# Tuning a minibinder against an ECF sigma factor

The target is an ECF-subfamily RNA polymerase sigma-70 factor from Rubritalea, or possibly one domain of it: MNQPQPTPEDSSTNPVPETFDQLLAQEQEFLRLLIRTIGVSPSDANDVLQEANIYLINNASQFELGTNFRAWASKVVRYRCLQYFRDQKRRPMINLSEQAIDLITEEVCEQYEETERQLRKLNHCIGKLPEEHAEMLKANYHDGMSLKDFAKIHKKSHMAVRKTMSRVRHALKECIEKL

The starting design is a 65-residue minibinder: MSDSDDEESIVALMRQIMKMIYKGVPYKDIRDFLKKHPDNEDIYKILENFLDKFYGPYKLYIKIL

The predicted pose of the binder on its target:
């Protein structure tokens, strides 16, 4: 029984940098969304995601810092989804070319990034609102409360609340457009 | 020249779905649109999954803007 294991770069090599781990963790919701959109069943989506995560971690040295991590991870996920369909006992229900799956992946990524960008701008601008206005927005759009019911609960006229909401939406639109 | 017509149709429909979402088209009407367009049930499932993933979580920002 010999001495300590050798110090090959592969035992501590390609350590997953904290920045890489953070990027991968941040993208888990998106990668799961992509897997489901491509057509992997709900029951198998987590397994495919974990297989993709293992591959991404094992190949972290291939990722070039400063480049688009999501695009790189999306291509890996695409590959794992194709392997999943090939490994299915039954023929895959989706009979699409690899080019079609690549186009779908790119479109989902682009739409998710645009949506994510718009949500960040919106949240930033909501953070500048008076607390009462932000509460009114959340009650109406998120919780589904009518402006009439909000007005009643807060002992305000329905017309005053409607006018306030109109001004809030205008202010939000102007704030987002400056960004 | 590849056999890309089906591929371009899927992506074009995805883009149309996003246009409808951004215009505030009701979810039911977007689903009715999807029932009329792809003949292939597998393509319909891809587009339905796409619609469901983008309509629900991002509905708030669309309605505000």
């Amino acid at each position: 029984m010999n001495q300590p294991q050798p110090t090959p770069e592969d035992s501590s090599t390609n350590p997953v940098p904290e920045t890489f781990d953070q990027l991968l963790a941040q993208e888990q919701e998106f990668l799961r969304l992509l897997i489901r959109t491509i057509g992997v069943s709900p029951s198998d989506a987590n397994d495919v995601l974990q297989e993709a995560n293992i591959y991404l971690i094992n190949n972290a040295s291939q990722f070039e810092l400063g480049t688009n991590f999501r695009a790189w991870a999306s291509k890996v996920v695409r590959y794992r989804c194709l392997q999943y369909f090939r490994d299915q006992k039954r023929r895959p229900m989706i009979n699409l070319s690899e080019q079609a799956i690549d186009l779908i992946t790119e479109e989902v990524c682009e739409q998710y990034e645009e949506t994510e960008r718009q949500l960040r701008k919106l949240n930033h601008c909501i953070g500048k609102l008076p607390e009462e206005h932000a509460e009114m927005l959340k009650a109406n759009y998120h919780d589904g409360m009518s402006l009439k019911d909000f007005a009643k609960i807060h002992k305000k006229s329905h017309m005053a609340v409607r006018k306030t909401m109109s001004r809030v939406r205008h202010a939000l639109k102007e704030c987002i457009e400056k960004l | 020249m590849s056999d890309s017509d089906d591929e371009e149709s899927i992506v074009a429909l995805m883009r149309q779905i996003m246009k409808m979402i951004y215009k505030g088209v009701p979810y039911k009407d977007i689903r009715d649109f999807l029932k009329k367009h792809p003949d292939n049930e597998d393509i319909y499932k891809i587009l339905e999954n796409f619609l469901d993933k983008f309509y629900g979580p991002y509905k708030l920002y669309i309605k505000i803007l």

The site is mostly helical. The binder's first helix lies along the target from Ser97 to Gln111, while its third stretches from the target loop at Ile94, past Leu33 and Tyr112, to a hydrophobic patch around Leu122.

All structures and binding effects here are computed rather than measured. Each variant carries substitutions in the parent, the best binder so far, and replaces it only if predicted to bind better.

## 1. What do Glu7→Gln, Val11→Pro and Met18→Ala do together?

They are predicted to weaken binding greatly. In the parent, Glu7 hydrogen-bonds to target Ser97, Val11 rests against target Leu103 and Glu107, and Met18 meets target Gln111. The variant cannot be placed reliably on the target. Proline may disrupt the first helix, but its effect is not isolated.

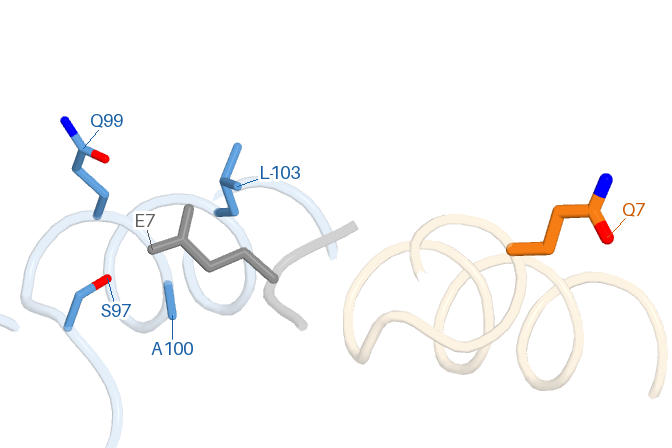
Glu7→Gln near target Ser97 and Ala100, with the variant laid onto the parent's pose (old side chain gray, new orange, target residues blue). Dashes in these pictures mark polar contacts in a single prediction; only those that persist from model to model count as bonds in the text.

## 2. How does Lys53→Trp fare?

This substitution is predicted to strengthen binding, and the variant becomes the parent. Lysine lies against target Leu33; tryptophan keeps that contact and also reaches target Glu29 and Tyr112. Its broad ring probably buries more of this partly hydrophobic surface. Binder Lys45 also gains contact with target Met93.

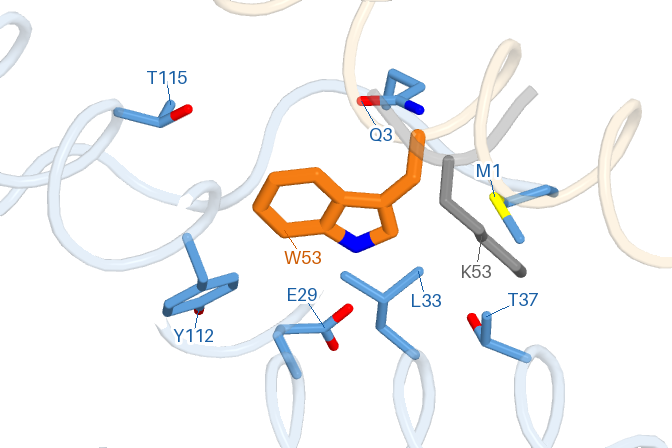
Lys53→Trp with target Glu29, Leu33 and Tyr112.

## 3. What follows from Arg15→Tyr?

The change is predicted to diminish binding sharply. Arg15 lies along target Glu107 and forms a salt bridge with it, whereas tyrosine only grazes it. A neutral ring cannot supply arginine's positive charge, which likely explains the loss.

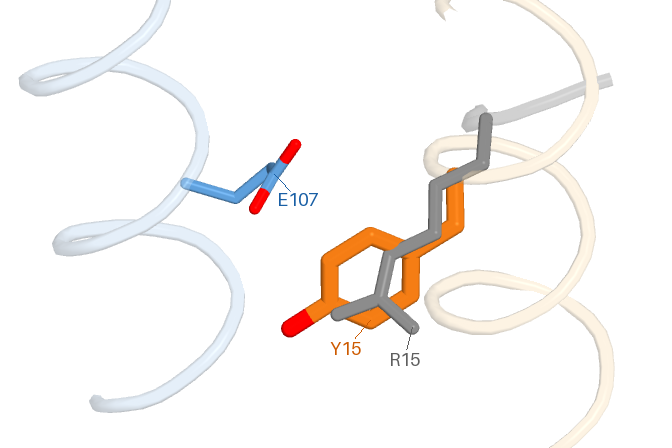
Arg15→Tyr beside target Glu107.

## 4. What happens with Phe50→Ile and Tyr61→Lys?

The pair is predicted to weaken binding. Binder position 50 trades contact with target Gln111 for Thr37. Lys61 preserves tyrosine's hydrogen bond to target Gln118 but loses the snug fit against it. The loss of either aromatic ring could be responsible.

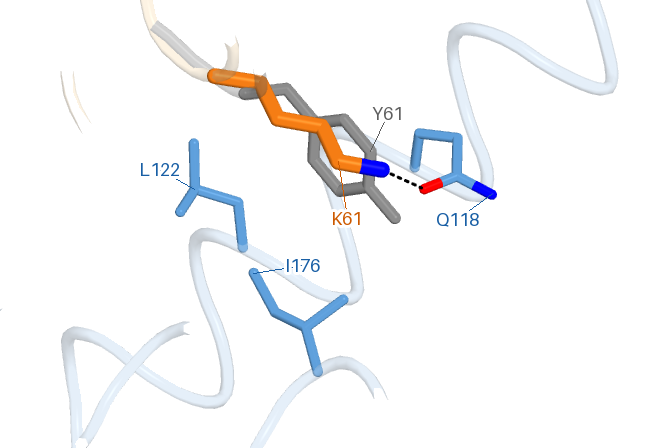
Tyr61→Lys with target Gln118, Leu122 and Ile176.

## 5. Where do Ile46→Val and Trp53→Gln lead?

Together they are predicted to boost binding, and both carry forward. Val46 stays against target Ile94 while exchanging Thr37 for Ile104, a fitting partner for a small hydrophobic side chain. Gln53 keeps target Leu33, gives up Glu29 and Tyr112, and picks up Arg36.

Binder Asp42 also leaves target Met93 for Asn95 and Leu96, hydrogen-bonding to the Asn95 backbone. The helix may sit better against this loop, though neither substitution can be credited alone.

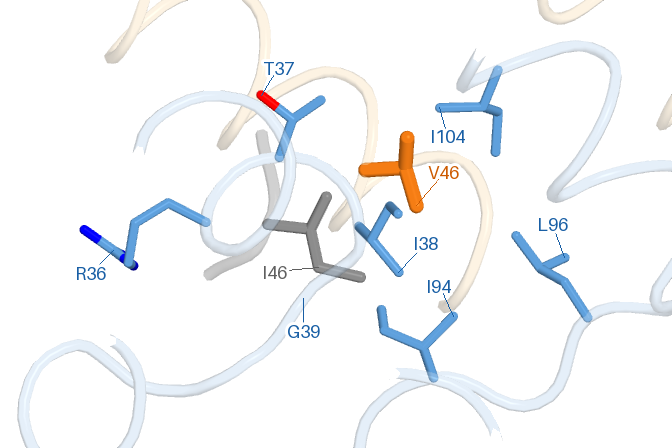
Ile46→Val among target Thr37, Ile94, Leu96 and Ile104.

## 6. What comes of Ile43→Thr, Phe50→Gly and Phe54→Trp?

This combination is predicted to weaken binding severely. Phe50 nestles among target Thr37, Val108 and Gln111, while glycine merely brushes Thr37. Trp54 keeps target Leu33 and adds Thr37, but loses Val108, Gln111 and Tyr112. Binder position 43 has little contact to lose. Glycine plausibly leaves a cavity and loosens the helix, and the bulkier tryptophan may fit poorly.

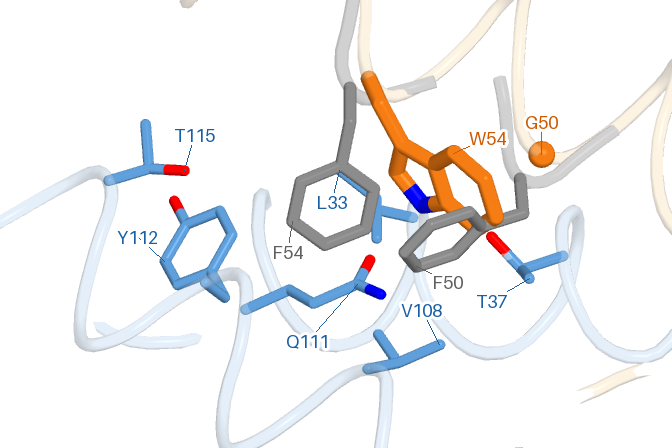
Phe54→Trp and Phe50→Gly with target Leu33, Thr37, Val108 and Tyr112.

## 7. How do Ser2→Ala, Met18→Leu and Tyr58→His affect binding?

They are predicted to diminish it. Binder position 2 makes no lasting contact either way, and Leu18 meets target Gln111 as methionine does. His58 stays against target Thr115 and even adds a hydrogen bond to it. These contacts do not explain the decline.

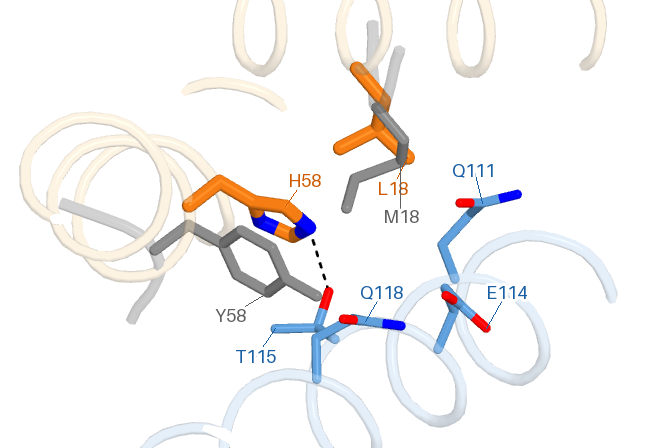
Met18→Leu and Tyr58→His near target Gln111 and Thr115.

## 8. What is the effect of Val11→Ile, Pro57→Arg and Leu60→Pro?

The set is predicted to strengthen binding, giving a new parent. Where Pro57 only skims target Leu119, Arg57 forms a salt bridge with target Glu29, hydrogen-bonds to Tyr112, and lies against Tyr112 and Thr115. Ile11 retains valine's contacts with target Leu103 and Glu107. Pro60 gives up leucine's contact with target Tyr141, and binder Leu65 loses target Ile176.

The long, positively charged arginine looks like the main contributor, but no variant tests it alone.

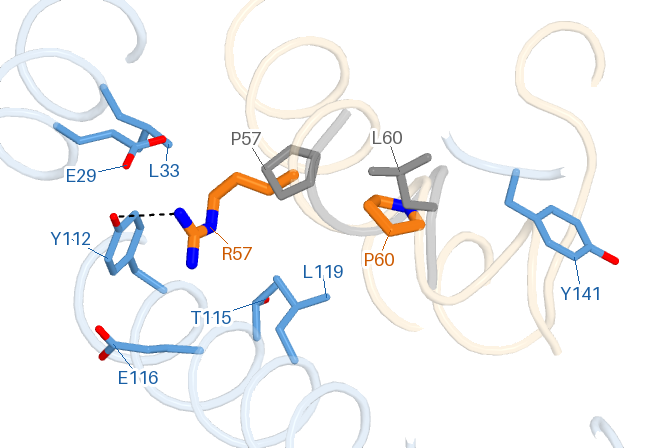
Pro57→Arg and Leu60→Pro with target Glu29, Tyr112, Thr115 and Tyr141.

## 9. What does Asp6→Glu do?

Predicted binding is essentially unchanged, so the parent stays. Neither side chain engages the target steadily, and the substitution preserves the negative charge.

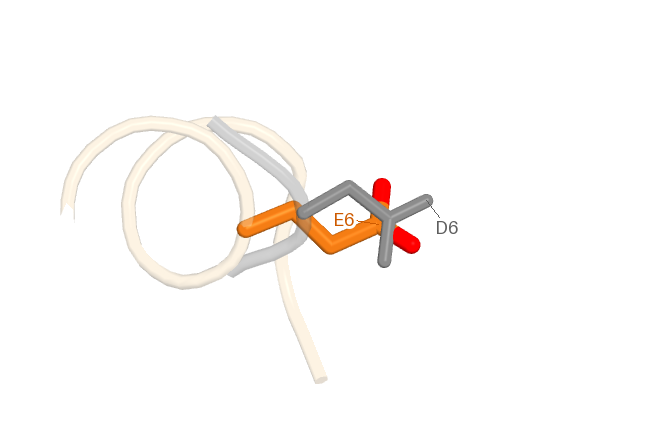
Asp6→Glu, with no target residue near enough to draw.

## 10. How does Ser2→Pro play out?

It is predicted to leave binding about the same and is not kept. Ser2 has no stable partner, and proline makes only glancing contact with target Gln99. This terminal loop probably tolerates proline because there is no helix to disrupt.

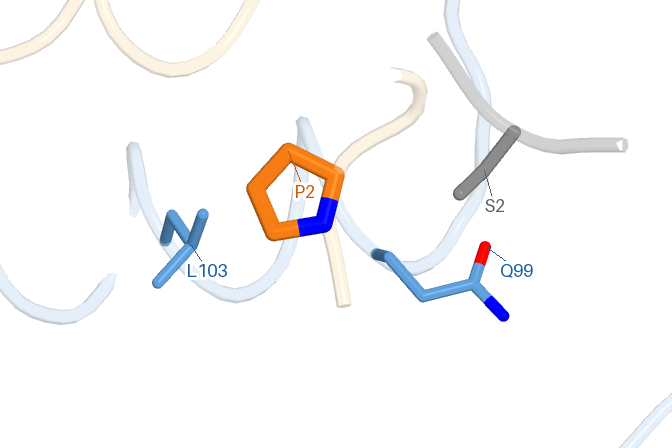
Ser2→Pro near target Gln99 and Leu103, with the parent laid onto the variant's pose.

## 11. What about Ile11→Leu, Phe54→Trp and Arg57→Lys?

Conservative as they look, these substitutions are predicted to diminish binding greatly. Leu11 and Trp54 keep their predecessors' partners, and Trp54 adds a hydrogen bond to target Thr115. Lys57 retains the salt bridge to target Glu29 but loses the hydrogen bond to Tyr112.

That lost bond or tryptophan's bulk may matter, and both variants containing Trp54 fare badly. Still, the contacts hardly account for so large a drop.

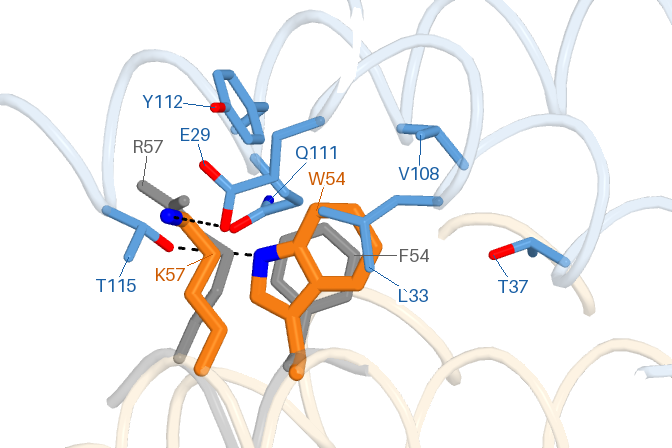
Phe54→Trp and Arg57→Lys with target Glu29, Leu33, Tyr112 and Thr115.

## 12. What results from Asp42→Phe and Tyr61→Phe?

Predicted binding holds roughly level, and the parent remains. Phe42 loses aspartate's hold on the target loop from Ile94 to Leu96. Phe61 keeps target Leu122 and Ile176 and adds Gln118, while binder Tyr22 gains a hydrogen bond to target Gln111. Gains may offset losses, or the loop contacts may simply contribute little.

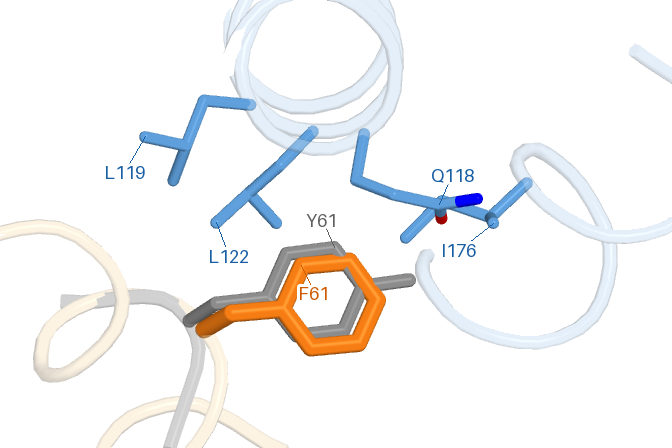
Tyr61→Phe beside target Gln118, Leu122 and Ile176.

## 13. How does a variant with Met14→Phe, Arg15→Tyr and Phe54→Met compare?

Its substitutions are predicted to weaken binding. Tyr15 replaces the salt bridge to target Glu107 with a hydrogen bond to Glu110. Met54 keeps target Leu33 and Gln111 but trades Val108 and Tyr112 for Thr115. Although Phe14 adds target Val108, binder Ile10 and Ile11 lose their contacts. The missing salt bridge is a likely contributor, as in variant 3, though the penalty here is smaller.

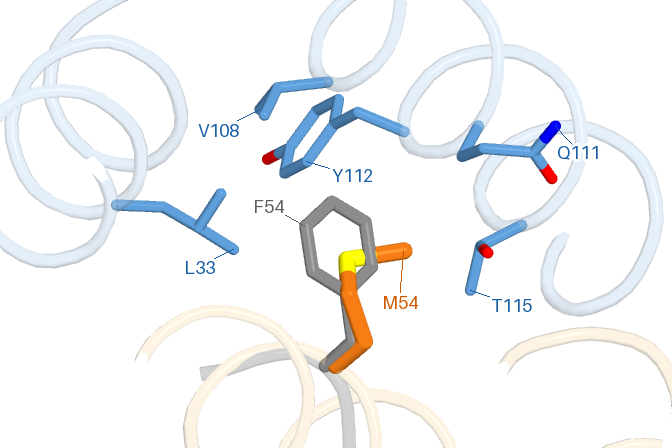
Phe54→Met among target Leu33, Val108, Gln111, Tyr112 and Thr115.

## 14. What happens with Lys45→Leu?

No appreciable change in binding is predicted, so lysine stays. Lys45 leans on target Ile94, whereas leucine scarcely reaches target Met93. This particular contact with the loop appears dispensable.

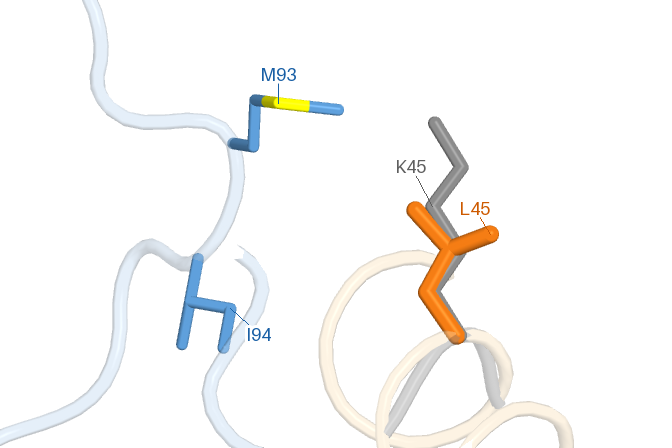
Lys45→Leu near target Met93 and Ile94.

## 15. What do Met14→Phe, Val46→Ala and Lys63→Leu bring?

Jointly they are predicted to diminish binding. Val46 fits against target Ile94 and Ile104, which alanine only brushes. Phe14 keeps methionine's partners, target Ile104 and Glu107, but binder Ile10 again loses target Ile104. Leu63 settles more closely than lysine against target Tyr141, with a backbone hydrogen bond. A gap at binder position 46 or crowding at 14 may outweigh that gain.

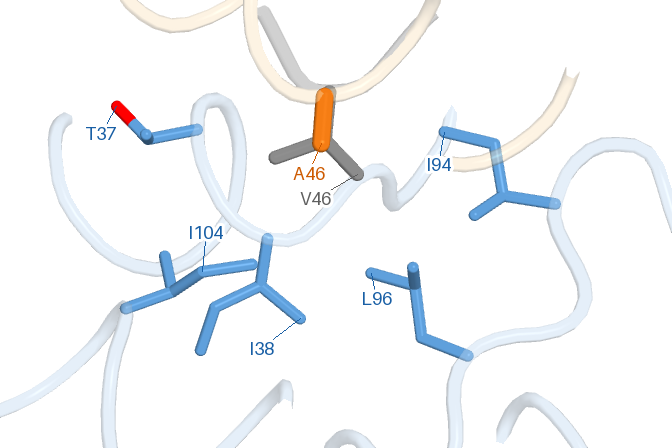
Val46→Ala with target Thr37, Ile94, Leu96 and Ile104.

## 16. How do Met14→His, Met18→Asp and Asp42→Tyr fare?

They are predicted to weaken binding drastically, and no trustworthy bound arrangement emerges. In the parent, the methionines cover target Ile104, Glu107 and Gln111, while Asp42 holds the target loop. Polar replacements may spoil the first helix's hydrophobic face, and Asp18 may be repelled by the target's nearby glutamates, but the cause is uncertain.

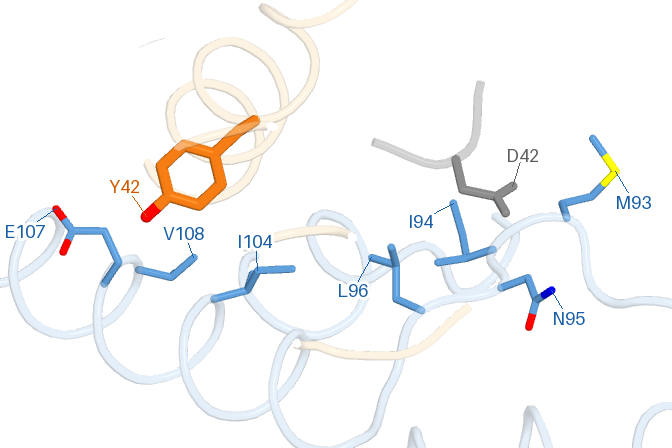
Asp42→Tyr near target Ile94, Asn95 and Leu96, with the variant laid onto the parent's pose.

## The resulting design

Variant 8 is the best overall. Relative to the start it carries Val11→Ile, Ile46→Val, Lys53→Gln, Pro57→Arg and Leu60→Pro, which together are predicted to strengthen binding greatly.

Its sequence is: MSDSDDEESIIALMRQIMKMIYKGVPYKDIRDFLKKHPDNEDIYKVLENFLDQFYGRYKPYIKIL

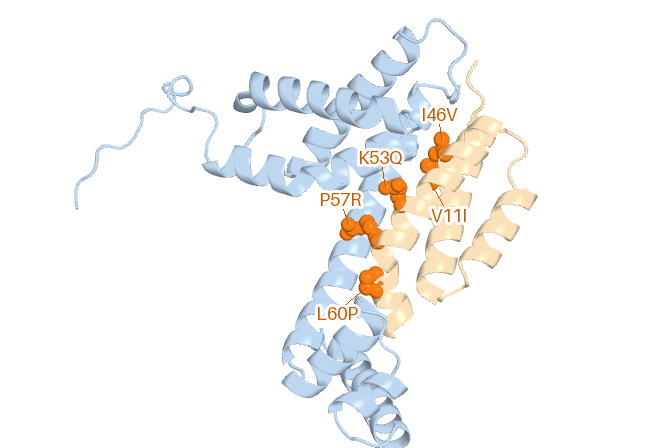
The final complex, with the target pale blue, the binder pale orange and side chains that differ from the start as orange spheres.

## What this target wants from a binder

The predictions favor a hydrophobic face with well-fitted side chains. On the binder's first helix, Ile10, Ile11, Met14 and Met18 follow the target helix from Leu103 to Gln111. On the third, compact Val46 meets target Ile94 and Ile104, while Phe50 and Phe54 cover the surface around target Leu33, Thr37 and Val108. An aromatic ring at binder position 61 joins Ile64 at the patch around target Leu122.

They also favor arginines facing the target's acids: Arg15 against target Glu107 and, less certainly, Arg57 against target Glu29 and Tyr112. At binder position 53, tryptophan outperforms lysine, and glutamine serves well alongside Val46. Binder positions 2, 6 and 45 tolerate the changes tried.

The clearest change to avoid is Arg15→Tyr. On evidence from combined substitutions only, the predictions also disfavor proline at binder position 11, polar replacements at 14 and 18, phenylalanine at 14, very small side chains at 46 or 50, and tryptophan at 54.